# Nanobody mutations against a Rhodovulum response regulator

The starting nanobody covered a surface of a two-component response regulator from Rhodovulum sp. PH10 where exposed hydrophobic side chains lay among charged loop and helix residues. All structures and binding outcomes here were computed, not measured.

Target sequence: MARILVIDDDELVRTSLRVLLETEGHELVLVENGRAGLASAGATPFDLVICDVFMPEMDGFETIRALHRRHPSLPVLVMSGNRIERTGAPAPDFLRMAVDLGAVGSLRKPLQASEILAAVARCLAVRPGPAT

Starting nanobody: QVKLEESGGGLVQAGGSLRLSCAASERISGDYLMAWFRQAPGAEREFVAVIRSTTGSIYYADSVKGRFTISRDNAKVTVYLQMNNLKREDTAVYFCAVLIFIREGRRNEYLEYWGQGTQVTVSS

Numbering is sequential along each chain, not an antibody scheme. A script chose the mutations, and each candidate was compared with the parent, the best design up to that point.

1. The first candidate changed L to Y at position 33 (CDR1) and L to K at position 111 (CDR3). The leucines had touched target F61 and F94, and target I84, respectively. Against the starting design, the computed outcome was strongly positive for binding, and this became the parent. Binder Y33 added contact with target F54 and a hydrogen bond to target D59, while binder K111 formed a salt bridge with target E85. Either could have contributed.

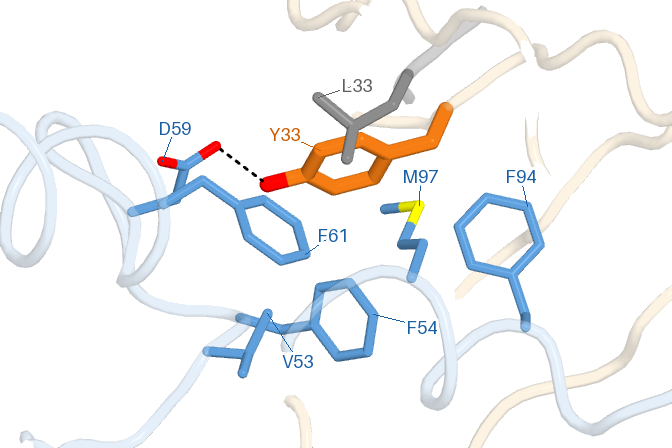
L to Y at position 33 near target F54, D59, F61 and F94, with the old side chain gray, the new one orange and target residues blue. Dashes in these pictures mark polar contacts in a single prediction; only those that persist from model to model count as bonds in the text.

2. Two CDR2 mutations followed, V to I at position 50 and Y to G at position 59. The valine had touched target M97, and the tyrosine target D59, F61, E62, R65 and L101. Predicted affinity declined sharply, and the parent stayed. Isoleucine still met M97, but glycine only grazed R65, making the lost ring the likelier cause.

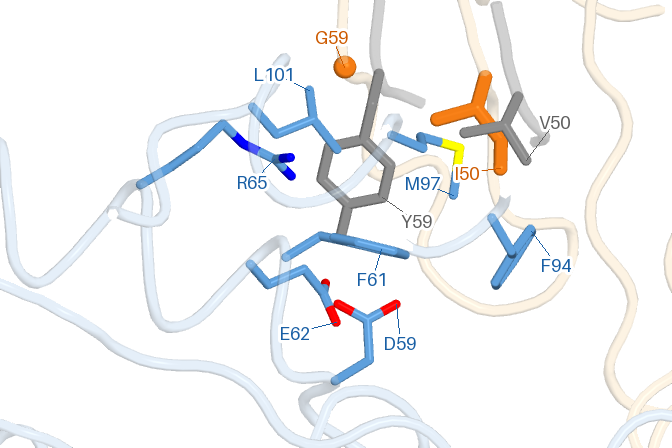
Y to G at position 59 and V to I at position 50, near target F61, E62, R65, M97 and L101.

3. F to I at position 101 replaced a CDR3 ring that lay against target F54. The change increased modelled affinity and was carried forward. Isoleucine kept that contact, and binder R103 gained a hydrogen bond to the F54 backbone and contact with target P56. The smaller side chain may have let the loop settle better.

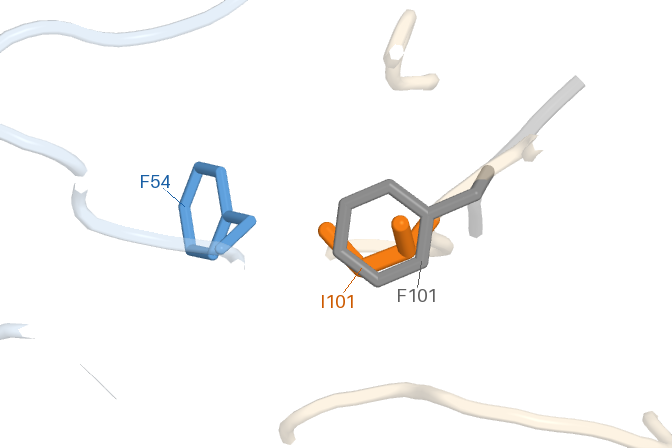
F to I at position 101 beside target F54.

4. This candidate combined L to F at position 99 with R to M at position 103. The leucine had touched target F54 and F94, and the arginine had bonded to the F54 backbone beside target P56. The pair weakened predicted binding and was dropped. Phenylalanine contacted target F94 and M97 but not F54, and methionine kept only P56. Extra bulk or the lost hydrogen bond could have been responsible.

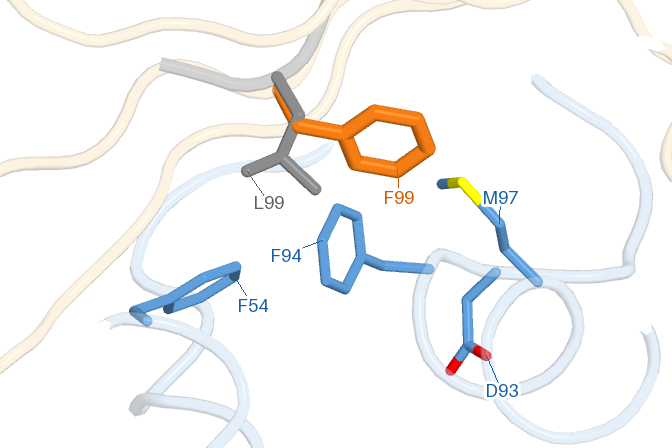
L to F at position 99 near target F54, F94 and M97.

5. Y to M at position 33 replaced the tyrosine that touched target F54, F61 and F94 and bonded to target D59. Per the model, this probably impaired recognition severely, so tyrosine stayed. Methionine reached all three phenylalanines but lacked the hydrogen bond, suggesting that hydrophobic contact alone did not replace the ring and its hydroxyl.

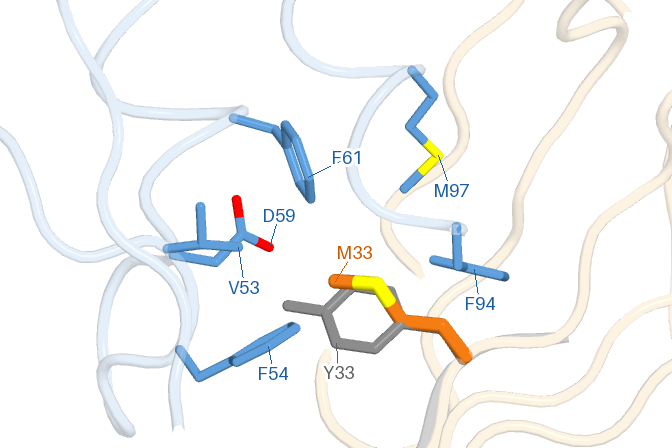
Y to M at position 33 near target F54, D59, F61 and F94.

6. Y to W at position 59 came with L to A at position 99. The tyrosine had touched target F61, E62 and L101 and bonded to target D59 and the E62 backbone; the leucine had touched target F54 and F94. The computed outcome was positive for binding, and both mutations entered the parent. Tryptophan gave up the hydrogen bonds but spanned target F61, E62, R65 and L101, while alanine kept F94. Broader coverage or reduced crowding may have helped.

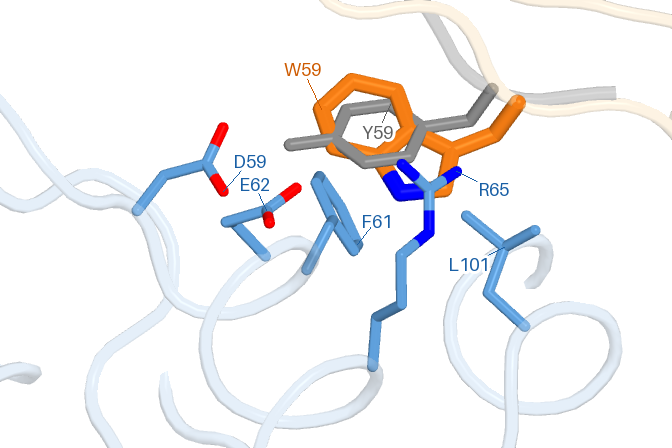
Y to W at position 59 near target F61, E62, R65 and L101.

7. R to V at position 103 removed the arginine that bonded to the target's F54 backbone and rested on its P56. Predicted affinity declined, and the parent was kept. Valine made no lasting target contact, probably being too short, and its side chain could not donate a hydrogen bond. Methionine had lost the same bond in candidate 4.

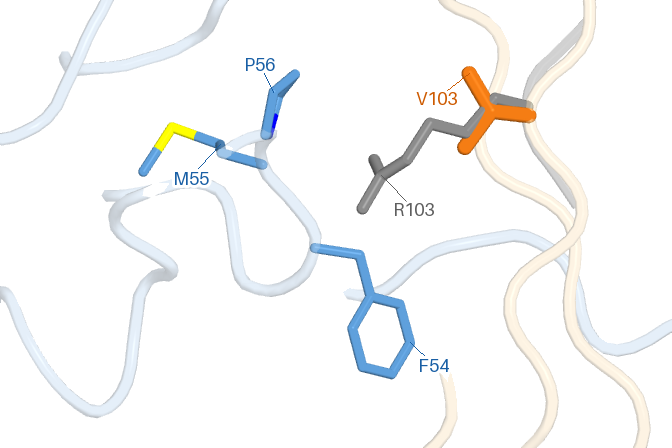
R to V at position 103 near target F54, M55 and P56.

8. The mutations were A to M at position 99, which had touched target F94, and K to H at position 111, which had touched target I84 and E85. Together they decreased modelled affinity and were not retained. Methionine added target F54, and histidine traded E85 for a hydrogen bond to target R86. Binder Y33 lost target F61, possibly through crowding, although neither mutation was isolated.

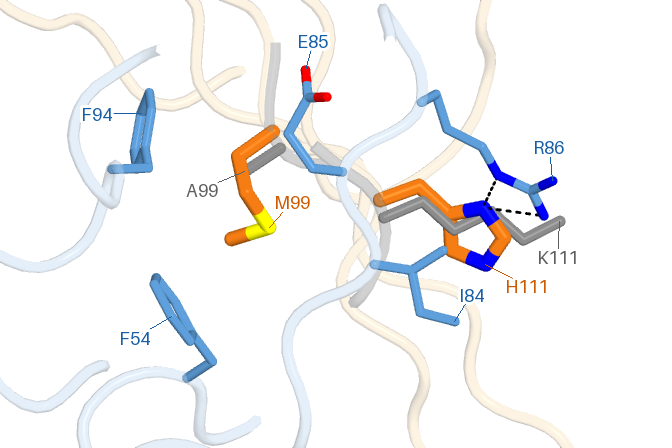
K to H at position 111 and A to M at position 99, near target F54, I84, E85, R86 and F94.

9. A to F at position 35 was paired with W to V at position 59. The alanine had touched target F94, and the tryptophan target F61, E62, R65 and L101. The pair greatly weakened predicted binding and was discarded. Valine kept only L101. Phenylalanine reached target F61, F94 and M97, but binder Y33 and A97 lost F94, so it may have displaced its neighbors.

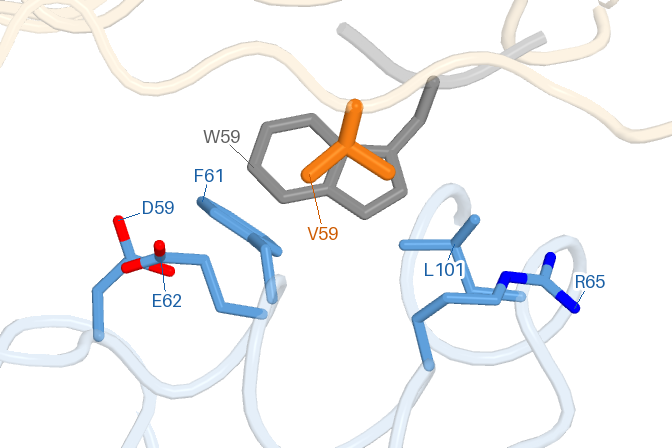
W to V at position 59 near target F61, E62, R65 and L101.

10. This candidate carried A to G at position 35, which had touched target F94, and T to N at position 55, which had only brushed target E57. Per the model, recognition probably remained about the same, and the parent stayed. Glycine lost its contact, but binder V50 now met F94, perhaps compensating. Asparagine remained marginal to the interface.

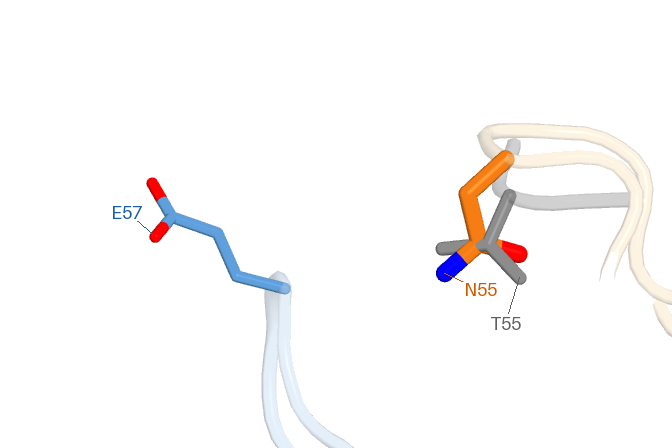
T to N at position 55 near target E57.

11. N to L at position 108 replaced an amide that bonded to target D9 and D52 and touched target F54. The computed outcome was strongly negative for binding, so asparagine was kept. Leucine retained F54 and gained a backbone hydrogen bond with target N82, but lost both bonds to the aspartates. Those carboxylates probably needed a polar partner.

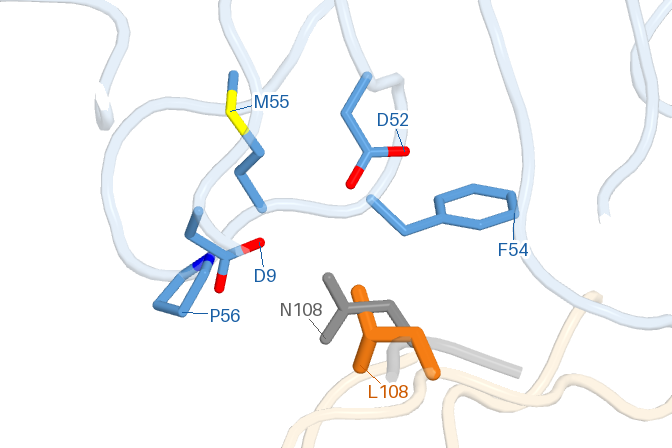
N to L at position 108 near target D9, D52 and F54.

12. I to V at position 101, next to target F54, accompanied K to F at position 111, next to target I84 and E85. Predicted affinity declined steeply, and the parent stood. The model could not place this nanobody reliably, so no contacts could explain the result or separate the mutations.

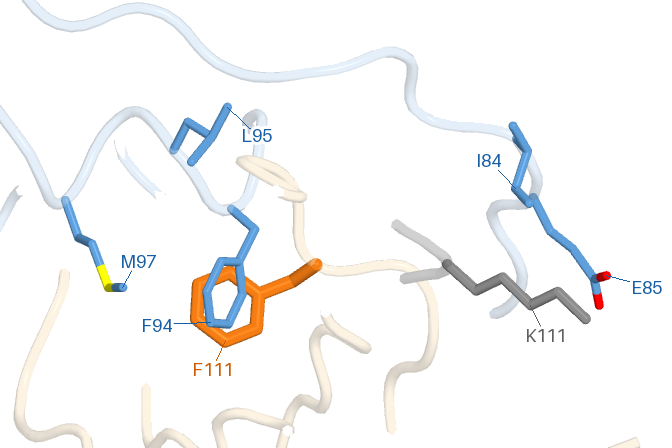
K to F at position 111 near target I84 and E85, with the variant laid onto the parent's pose.

13. Y to F at position 33 was combined with Y to H at position 110. The first tyrosine had bonded to target D59 amid the phenylalanines. The second had lain along target F54, G81 to R83 and L95, bonding to target D93 and R108. The changes greatly decreased modelled affinity and were dropped. Phenylalanine kept its packing without the D59 bond, while histidine lost the D93 and R108 bonds and shifted its backbone pairing. Either missing hydroxyl may have mattered.

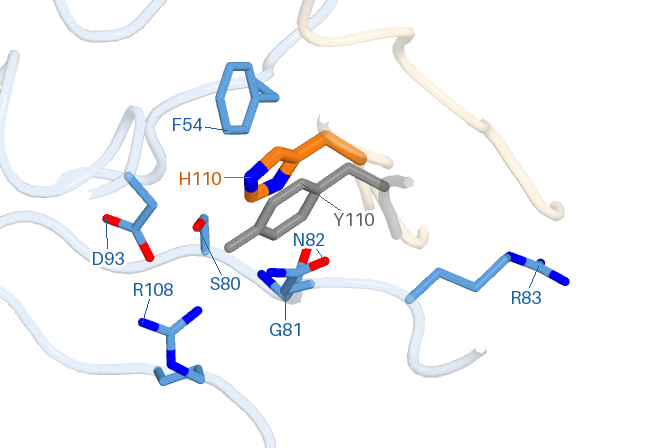
Y to H at position 110 near target G81, N82, R83, D93 and R108.

14. R to Y at position 106 replaced an arginine resting on target D10. It had no clear effect on predicted binding, and the parent remained. Tyrosine touched target D9 and D10, suggesting that positive charge was not essential here.

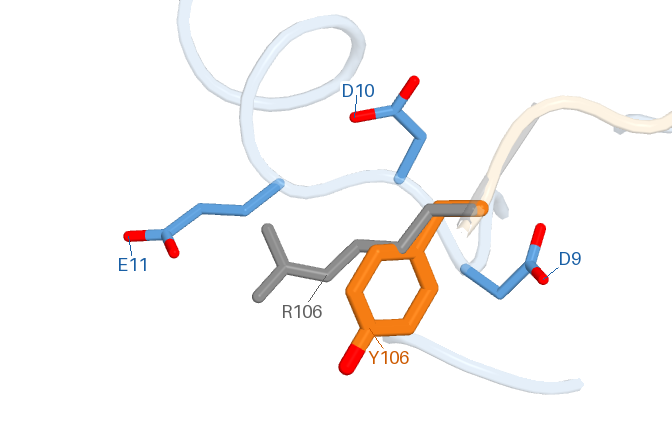
R to Y at position 106 near target D9, D10 and E11.

15. The mutations were R to W at position 52 and I to V at position 58. The arginine had formed a salt bridge with target D59 and bonded to the target's M55 and E57 backbones; the isoleucine's backbone had bonded to target R65. Per the model, the pair probably impaired recognition severely, and it was set aside. Tryptophan merely lay against D59, and valine had no stable contact. Losing the arginine's polar network seemed the likelier cause.

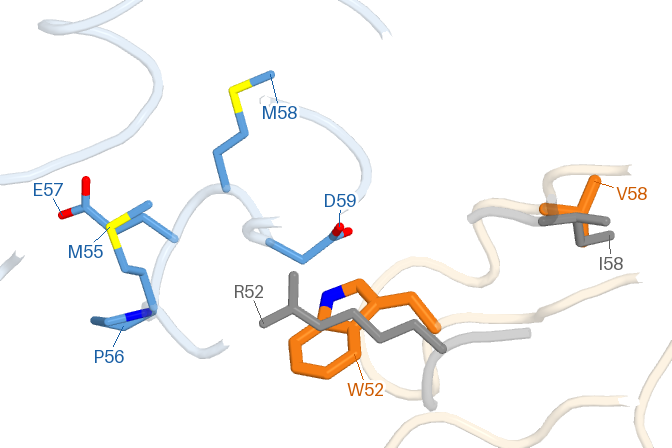
R to W at position 52 and I to V at position 58, near target M55, E57 and D59.

16. R to E at position 106, beside target D10, came with E to Y at position 112. The original glutamate had formed salt bridges with target R83 and R86 and backbone bonds with target E85 and T87. The computed outcome was strongly negative for binding, leaving the parent unchanged. Binder E106 faced like charges on target D10 and E11, while binder Y112 lost those bridges and bonds and lay against target I84 and P90 to P92. Both changes plausibly hurt.

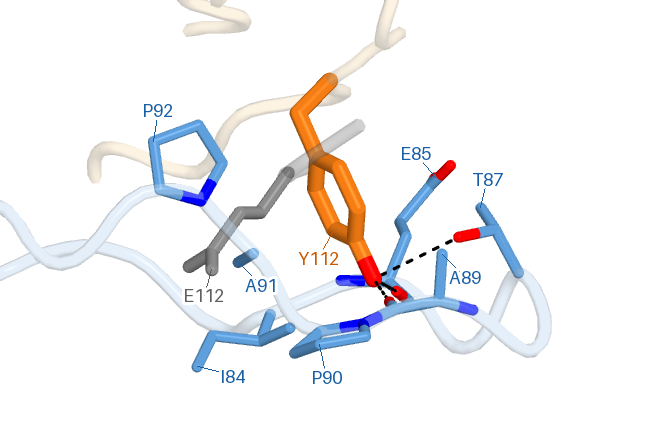
E to Y at position 112 near target I84, E85, T87 and P90 to P92.

Candidate 6 was the best overall, with a confidently modelled interface and far better predicted binding than the start. It carried Y33, W59, A99, I101 and K111 as its mutations.

Final nanobody: QVKLEESGGGLVQAGGSLRLSCAASERISGDYYMAWFRQAPGAEREFVAVIRSTTGSIWYADSVKGRFTISRDNAKVTVYLQMNNLKREDTAVYFCAVAIIIREGRRNEYKEYWGQGTQVTVSS

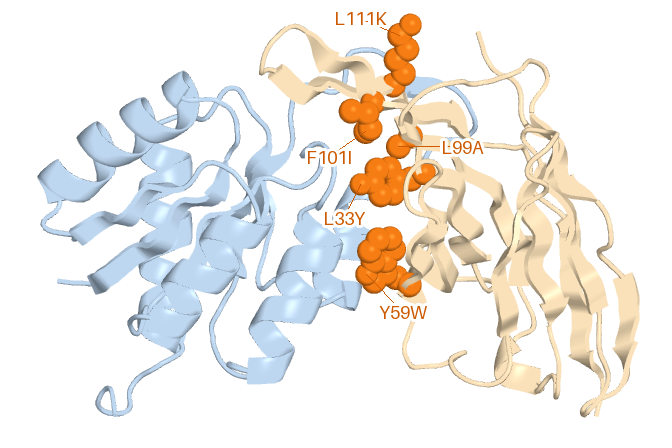
The final complex, with the target pale blue, the binder pale orange and the mutated side chains as orange spheres.

The predictions favored covering target F54, F61, F94, M97 and L101 with well-fitted hydrophobic side chains. That meant tyrosine at binder position 33, a large aromatic at 59, isoleucine over phenylalanine at 101, and small residues at 35 and 99. Binder framework residues F37 and F47 completed the cover.

Around this patch, they favored matched polar partners: binder R52 for target D59, binder R103 for the target F54 backbone, binder N108 for target D9 and D52, binder Y110 for target D93 and R108, binder K111 near target E85, and binder E112 for target R83 and R86. Only positions 33, 101, 103 and 108 among these preferences were tested alone, so the rest were less certain.

Binder positions 55 and 106 tolerated asparagine and tyrosine, respectively. The predictions argued against replacing hydrogen-bonding side chains with nonpolar ones and, more tentatively, against shrinking position 59, adding bulk beside target F94, or placing negative charge near target D10 and E11.